Client: What stands out on this target's surface is a phenylalanine, four residues into the chain, at the start of a helix. An acidic residue comes just before it, and more acidic side chains lie on nearby helices. What are we looking at?

Consultant: The target is the hydrogenase maturation factor HypA from Archaea, a protein that helps deliver nickel to hydrogenase enzymes. The binder is a 76-residue minibinder. Nothing here has been tested at the bench: the structures, and every verdict on binding, come from computer prediction.

Target sequence: MHEFSAVQHVLNDLEKNPRDIKVKLGAMRADKEVFLSTLKEMRRGTDLESIRIEAEKIDAKGKCSCSFEGEIEVPGHVHFLRCPKCGEVCETVKGNELIIEDLENA

Starting binder sequence: QSRRLEIFMRRLKRFLQFVRENFGPRDLREGIRIYFQRFRRRFGDDAEAFRQAIRNYLRENYPDYYDLFNDDDFFA

In silico complex, binder last:
Amino acid sequence: MHEFSAVQHVLNDLEKNPRDIKVKLGAMRADKEVFLSTLKEMRRGTDLESIRIEAEKIDAKGKCSCSFEGEIEVPGHVHFLRCPKCGEVCETVKGNELIIEDLENA
Amino acid sequence: QSRRLEIFMRRLKRFLQFVRENFGPRDLREGIRIYFQRFRRRFGDDAEAFRQAIRNYLRENYPDYYDLFNDDDFFA
């Protein structure tokens, strides 16, 4: 499941280098609020619990052979984007990212 | 050490309830796998006691996942 995969990736990164972070989360990976809640539950009672984690959603965008190109609303994690005009699987322009940045870049 | 096991089991129970409520029972197997894999290296010399406690809890509370709690590779 994409949601747990994204959470696991972030936790692995924090275990190697504990620090406050910002996560740019593609809408295809997970709902932002569910992602943050899952991270909170998995950190509870560990030395990572106090780390500040912020999340920023990256909207999903697709490009279709039918000439559609634009944002595609997704309800949660998806593996592919479907064109809202023709219904076919389209090229993912963005929305599948997981980018971890330090919050305190002094 | 039995205090460490008690605290871990309390956290695991809380996490599994969260997974069941927010993702549904179909995702419970994956939640258990990720939680166990995340924390298994912290078991140290107590690893077998932790694995057995987890198996007993799952056998008692999640009997529909019988194959999971008998899978030694899953808990390795």
């Amino acid at each position: 499941m994409h949601e747990f995969s994204a959470v696991q990736h972030v936790l692995n990164d924090l275990e190697k280098n504990p620090r406050d972070i910002k996560v740019k989360l593609g809408a295809m990976r997970a709902d932002k609020e569910v992602f943050l809640s899952t991270l909170k539950e998995m950190r509870r009672g560990t030395d990572l619990e106090s780390i500040r984690i912020e999340a920023e959603k990256i909207d999903a965008k697709g490009k279709c052979s039918c000439s559609f190109e634009g944002e595609i609303e997704v309800p949660g994690h998806v593996h592919f984007l479907r064109c809202p005009k023709c219904g076919e699987v389209c090229e993912t322009v963005k929305g599948n990212e997981l980018i971890i940045e330090d919050l305190e870049n002094a | 050490q039995s205090r460490r096991l008690e605290i871990f089991m309390r956290r695991l129970k809380r996490f599994l309830q969260f997974v069941r409520e927010n993702f549904g029972p179909r995702d419970l197997r994956e939640g258990i796998r990720i939680y166990f894999q995340r924390f298994r290296r912290r078991f140290g010399d107590d690893a077998e006691a932790f694995r057995q406690a987890i198996r007993n809890y799952l056998r008692e509370n999640y009997p529909d996942y019988y194959d999971l709690f008998n899978d030694d590779d899953f808990f390795a």

Client: So that phenylalanine is the target's F4, with E3 beside it. How does the starting binder sit on them?

Consultant: The model finds no reliable placement for it, so no starting contacts can be trusted. Each step tries one or more swaps on the best design so far.

Client: Begin with F23K, on the binder's helix 1. What does it do?

Consultant: It makes a poorer predicted binder, so the starting design stays in place. Neither version is placed reliably, so contacts can't explain the result. The swap does trade a greasy aromatic ring for a charged, flexible chain, which may cost binding if this position faces a greasy patch.

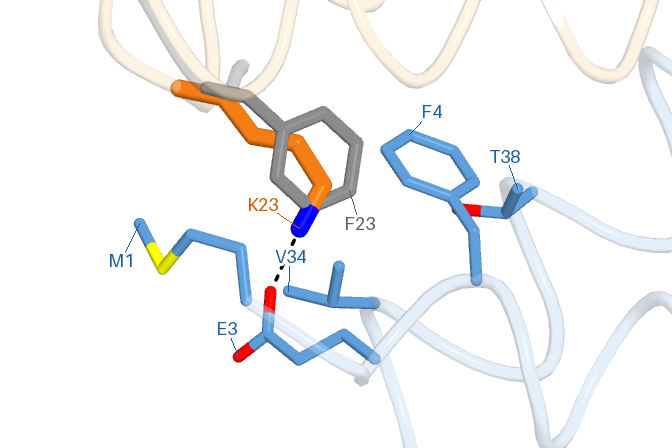
F23K on the binder, with the old side chain in gray, the new one in orange and the target's M1, E3, F4, V34 and T38 in blue. Throughout, dashed lines are the polar contacts of just the one model drawn; the text counts only contacts that most of the models share.

Client: Next is D27S, on the binder's helix 2. An acid becomes a small, neutral, polar residue. What follows?

Consultant: Predicted binding is far stronger, and the S27 design becomes the best design so far. D27 had no dependable contacts to compare. S27 is modelled with a hydrogen bond to the target's E3 and lies against the target's F4. A likely reason is charge: an aspartate near E3 would set negative against negative, while serine avoids that.

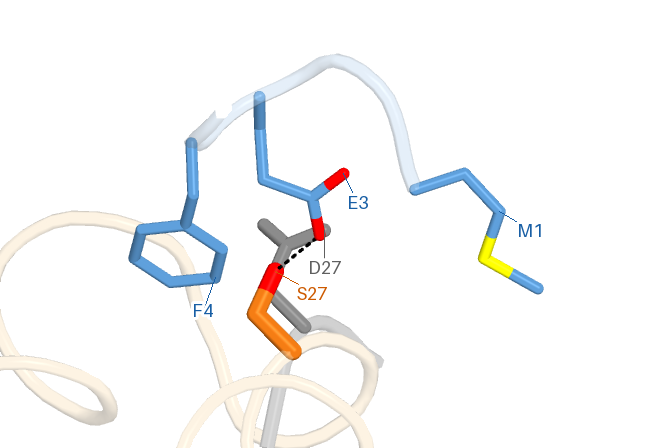
D27S on the binder, beside the target's M1, E3 and F4.

Client: Now three swaps together: F15L on helix 1, with R38D and R42V on helix 2. How does the combination fare?

Consultant: It is a far poorer predicted binder, and the S27 design is kept. In that design, F15 rests on the target's E41 and M42. R38 covers L11 and M42 and forms a salt bridge with the target's E15, while R42 only grazes G45, T46 and D47. With all three swaps, the reliable placement is gone. R38D would put a negative charge near E15, a plausible cause of trouble, but the step can't divide the blame.

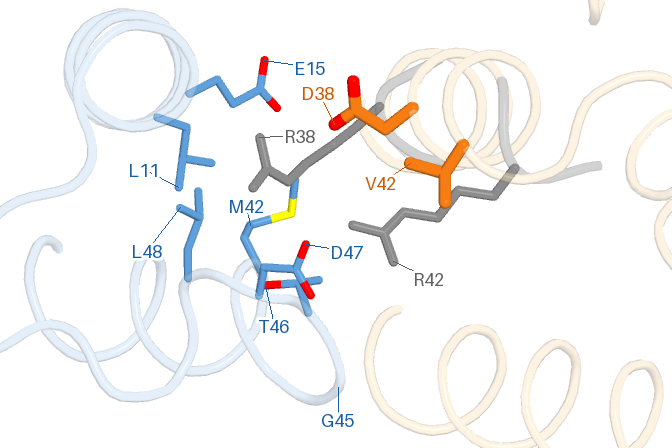
R38D and R42V laid onto the earlier design's pose, near the target's L11, E15, M42, G45, T46, D47 and L48.

Client: Another trio: F18T and V19W on helix 1, and R41H on helix 2. What is the verdict?

Consultant: Predicted binding is far weaker, so nothing is carried forward. Before the swaps, F18 sits against the target's S37, T38 and E41, V19 touches F4, and R41 pairs with E15. Afterwards none of these contacts can be relied on. T18 is smaller and more polar than phenylalanine, W19 is much bulkier than valine, and H41 is less dependably charged than arginine. Any of these might matter; the step doesn't say which.

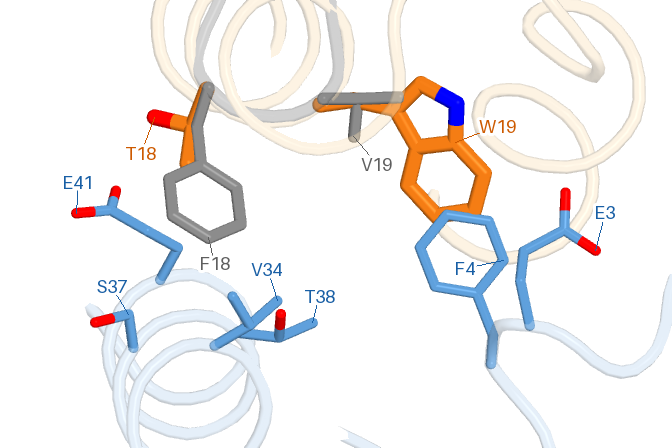
F18T and V19W laid onto the earlier design's pose, near the target's E3, F4, V34, S37, T38 and E41.

Client: What about V19W alone?

Consultant: By itself it still gives a far poorer predicted binder, and V19 stays. The valine's contact with the target's F4 is replaced by no trustworthy arrangement at all. Tryptophan is aromatic and could in principle suit F4, so the likelier problem is its size. This also shows that V19W alone is enough to cause a large loss, though F18T and R41H may have added to the previous one.

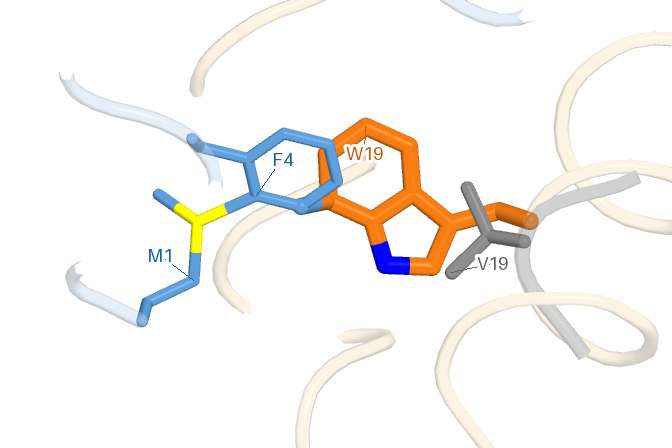
V19W on the binder, beside the target's M1 and F4.

Client: Then a gentler change at that position, V19I, paired with F39G on helix 2. Does it hold up?

Consultant: No, predicted binding is far weaker, and both swaps are dropped. I19 still lies against the target's F4, as V19 did. F39 had been resting on the target's T46, and G39 has no lasting contact there. Glycine has no side chain to cover T46, which may explain part of the loss, but the extra bulk of isoleucine isn't cleared either.

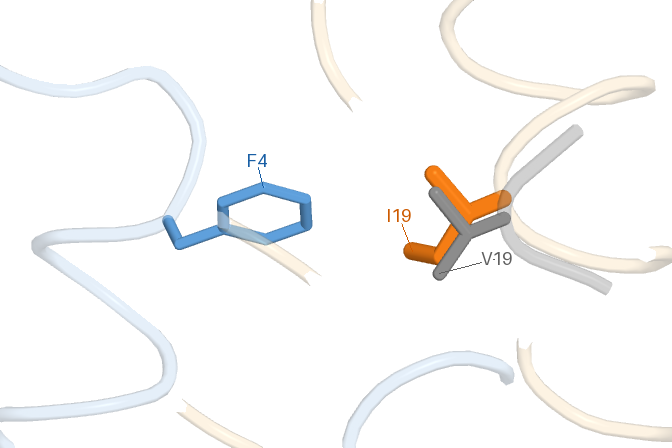
V19I on the binder, beside the target's F4.

Client: Back to position 27, with S27E on helix 2, Q52R on helix 3 and A76Q in the loop at the chain's end. How does that rank?

Consultant: It is a poorer predicted binder, though the drop is smaller than the last few, and S27 stays. The serine's hydrogen bond to the target's E3 disappears. E27 still touches E3 and F4, but now holds a negative charge close to E3's own. That repulsion is the likeliest reason. Positions 52 and 76 have no lasting target contact before or after, though their swaps can't be ruled out as contributors.

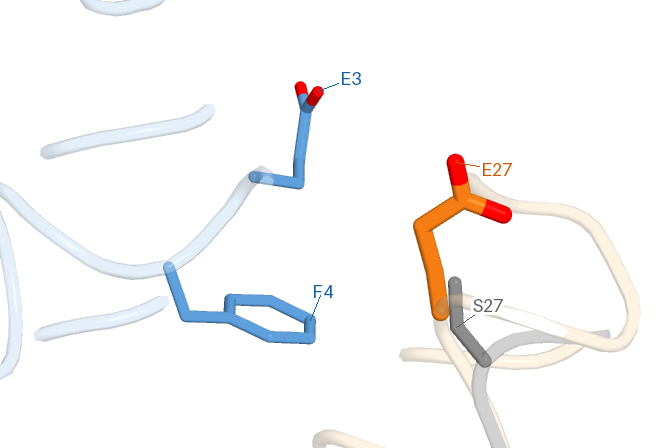
S27E on the binder, beside the target's E3 and F4.

Client: Two swaps on helix 1 now: R14K and F23V. What happens?

Consultant: The result is a far poorer predicted binder, and the best design so far is unchanged. There, R14 forms a salt bridge with the target's E41 and lies along R44, despite the like charge. F23 covers the target's E3, F4 and V34. The variant has no dependable placement. Lysine keeps the positive charge, while valine gives up the aromatic ring and much of the greasy surface, so F23V is the more obvious suspect, but it isn't isolated.

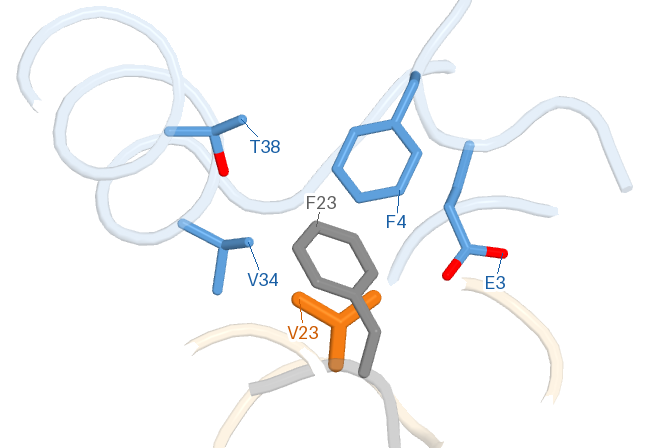
F23V on the binder, near the target's E3, F4, V34 and T38.

Client: And F23M by itself, which stays greasy and fairly large?

Consultant: Predicted binding is far weaker here too, so F23 remains. The contacts don't explain it: M23 touches the same E3, F4 and V34 of the target, and the binder's E30 even gains a contact with H2. What is lost is the flat, rigid ring, which may suit the target's F4 better than a flexible chain does.

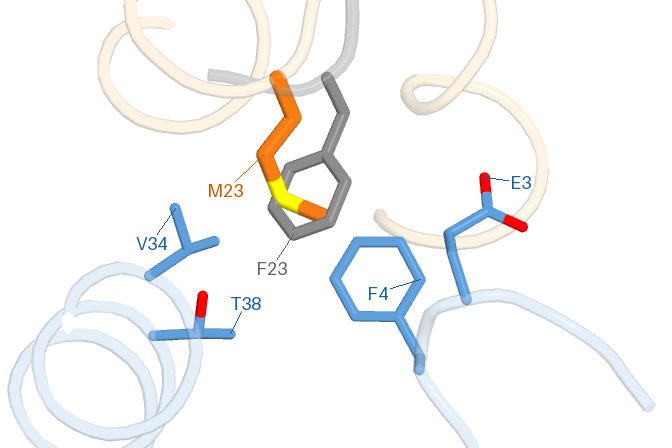
F23M on the binder, near the target's E3, F4, V34 and T38.

Client: Now V19L on helix 1, with Q52R and N61E on helix 3?

Consultant: This is a far poorer predicted binder, and none of the three is kept. L19 still meets the target's F4, and neither position 52 nor 61 has a lasting target contact in either version. The contacts therefore leave the loss unexplained. Leucine is larger than valine, so a tight fit at 19 is possible, but the two helix 3 swaps came along with it.

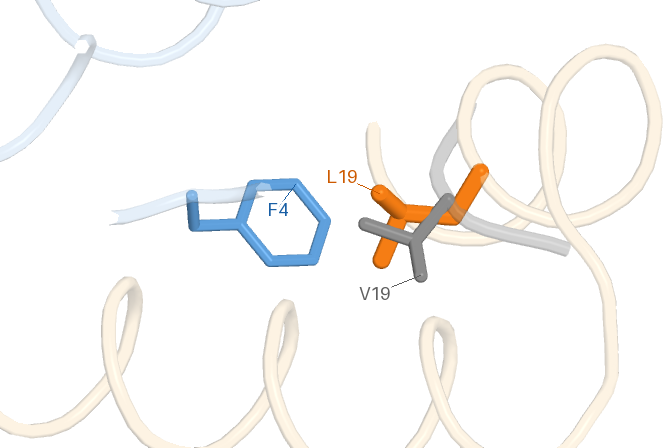
V19L on the binder, beside the target's F4.

Client: R14V and F18V on helix 1, plus F39L on helix 2. What do they do together?

Consultant: Together they make predicted binding far weaker, and the earlier residues stay. R14's salt bridge with the target's E41, F18's cover over S37, T38 and E41, and F39's contact with T46 all lose their reliable placement. Valine can't replace arginine's charge, and both phenylalanines give way to smaller, non-aromatic chains. The losses can't be told apart.

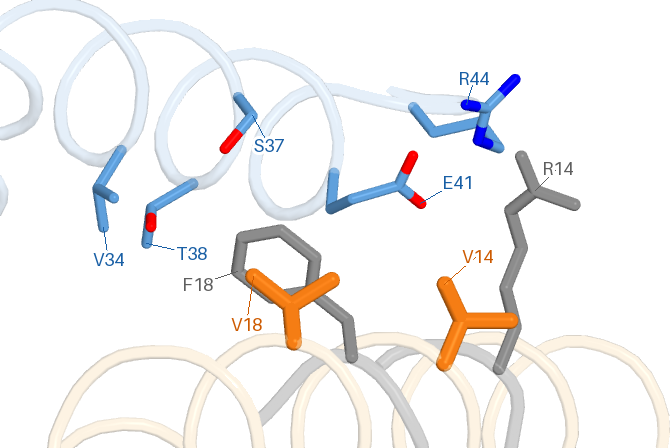
R14V and F18V on the binder, near the target's V34, S37, T38, E41 and R44.

Client: On helix 2, R38K comes with F39V. Is that any milder?

Consultant: No, it is a far poorer predicted binder, and both swaps are set aside. R38 had covered the target's L11 and M42 and paired with E15, while F39 rested on T46; neither new residue is placed dependably. Since lysine is also positive, lost charge is a poor explanation. Valine's smaller, ring-free surface at 39 may matter, but so may the change at 38.

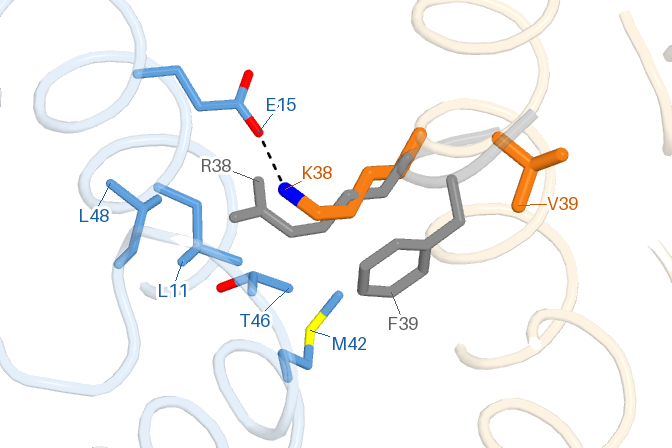
R38K and F39V on the binder, near the target's L11, E15, M42, T46 and L48.

Client: F18A, alone on helix 1?

Consultant: Predicted binding is far weaker, and F18 stays. This time one position carries the whole effect. The phenylalanine's contacts with the target's S37, T38 and E41 give way to no reliable placement. Alanine is probably too small to fill the space the ring occupied.

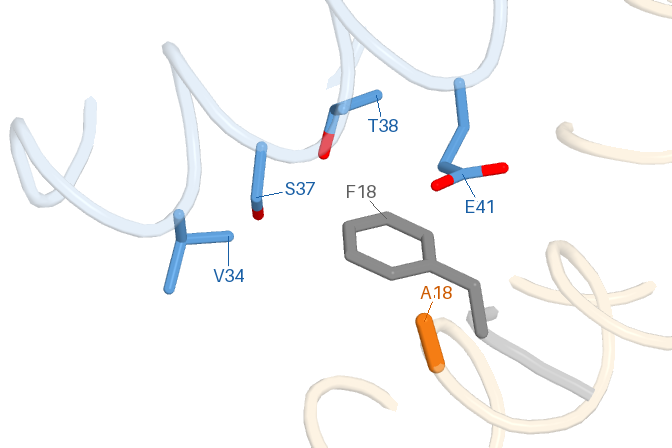
F18A on the binder, near the target's V34, S37, T38 and E41.

Client: Next, L5I on helix 1 with E30R on helix 2. The second reverses a charge. What is the outcome?

Consultant: It is a better predicted binder, and both swaps are carried forward. E30 had touched only the target's F4. R30 reaches H2, E3 and F4 and forms a salt bridge with E3. Replacing a negative charge with a positive one beside an acid is the natural explanation. Position 5 has no lasting target contact either way, though its share isn't tested separately.

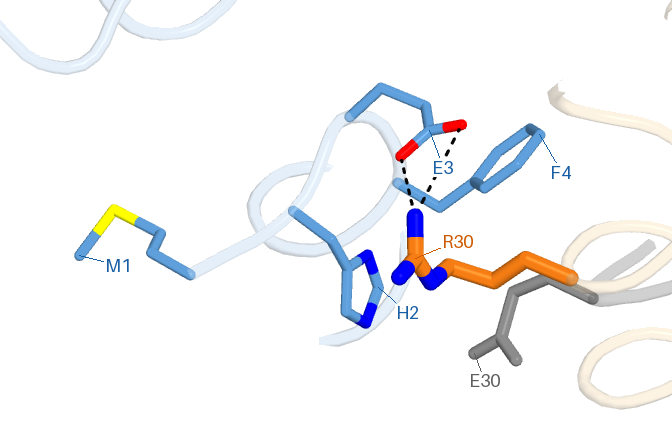
E30R on the binder, near the target's M1, H2, E3 and F4.

Client: Position 18 again, with F18N alone. Does a polar side chain work there?

Consultant: It makes a far poorer predicted binder, so F18 is retained. N18 keeps only the contact with the target's E41, losing S37 and T38. Elsewhere, the binder's R42 loses its salt bridge with D47. Asparagine is smaller and more polar than phenylalanine, and probably covers this patch poorly.

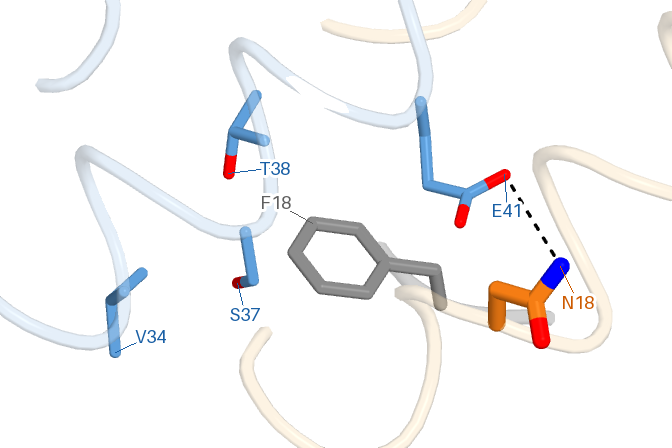
F18N on the binder, near the target's V34, S37, T38 and E41.

Client: Three more: F39W on helix 2, I54V on helix 3 and Y65F in a loop. What do they bring?

Consultant: Predicted binding is stronger, and all three join the best design so far. In the design they were built on, F39 had no lasting target contact; W39 rests on the target's T46. Tryptophan's larger aromatic surface may help it reach. Positions 54 and 65 touch nothing on the target before or after, so F39W is the likeliest source of the gain, not a proven one.

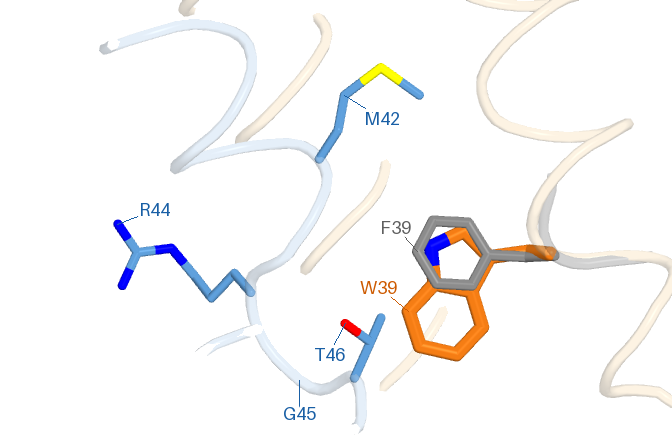
F39W on the binder, near the target's M42, R44, G45 and T46.

Client: And R30E with I34M, both on helix 2?

Consultant: That is a poorer predicted binder, and R30 and I34 stay. E30 keeps F4 but loses H2, E3 and the salt bridge with E3. M34 touches the target's F4, Q8 and M42 just as I34 did, and the binder's Y35 gains M42. Losing the opposite-charge pairing at E3 is the likeliest reason, though I34M may contribute.

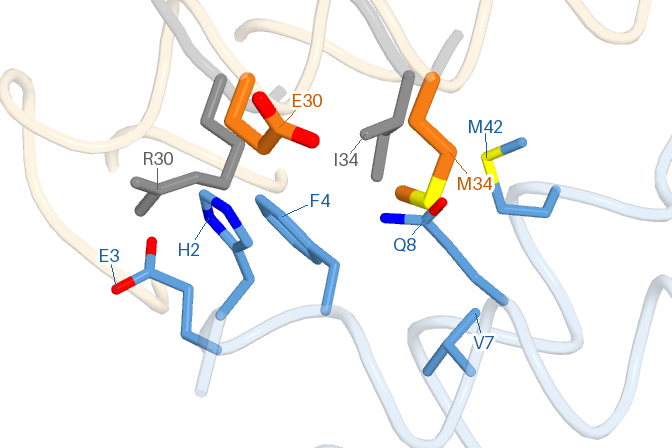
R30E and I34M on the binder, near the target's H2, E3, F4, V7, Q8 and M42.

Client: Which design finishes on top?

Consultant: The one formed at the F39W, I54V and Y65F step, which also carries D27S, L5I and E30R. It is a far better predicted binder than the start, with a confidently modelled interface.

Final binder sequence: QSRRIEIFMRRLKRFLQFVRENFGPRSLRRGIRIYFQRWRRRFGDDAEAFRQAVRNYLRENYPDFYDLFNDDDFFA

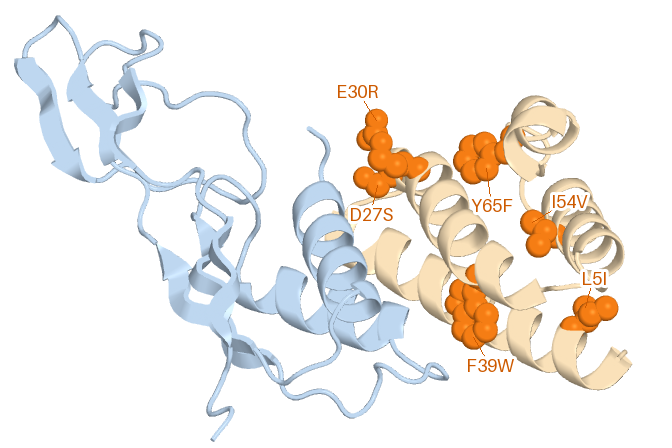
The whole final complex, with the target in pale blue, the binder in pale orange and the side chains that differ from the start as orange spheres.

Client: So what does this target want from a binder?

Consultant: The predictions favor greasy, mostly aromatic side chains on helix 1, and neutral or positive ones where helix 2 meets the target's acids. F18 is the clearest case: alanine and asparagine each fail alone, and threonine and valine fail in combinations. Keep phenylalanine there, over S37, T38 and E41. Keep it at 23 as well, against E3, F4 and V34, since even methionine alone loses heavily. At 19, valine is the safe choice beside F4; tryptophan is clearly bad, while isoleucine and leucine failed only in company.

Near E3, avoid negative charge. Serine suits position 27, and arginine looks right at 30, though its swaps always had partners. Arginines at 14, 38, 41 and 42 are modelled pairing with E41, E15, E15 and D47. They are worth keeping, but none was tested alone. At 39, a large aromatic is favored over T46, with tryptophan ahead of phenylalanine; glycine, leucine and valine all came in losing combinations. Finally, matching contacts don't guarantee matching predicted binding, as F23M shows.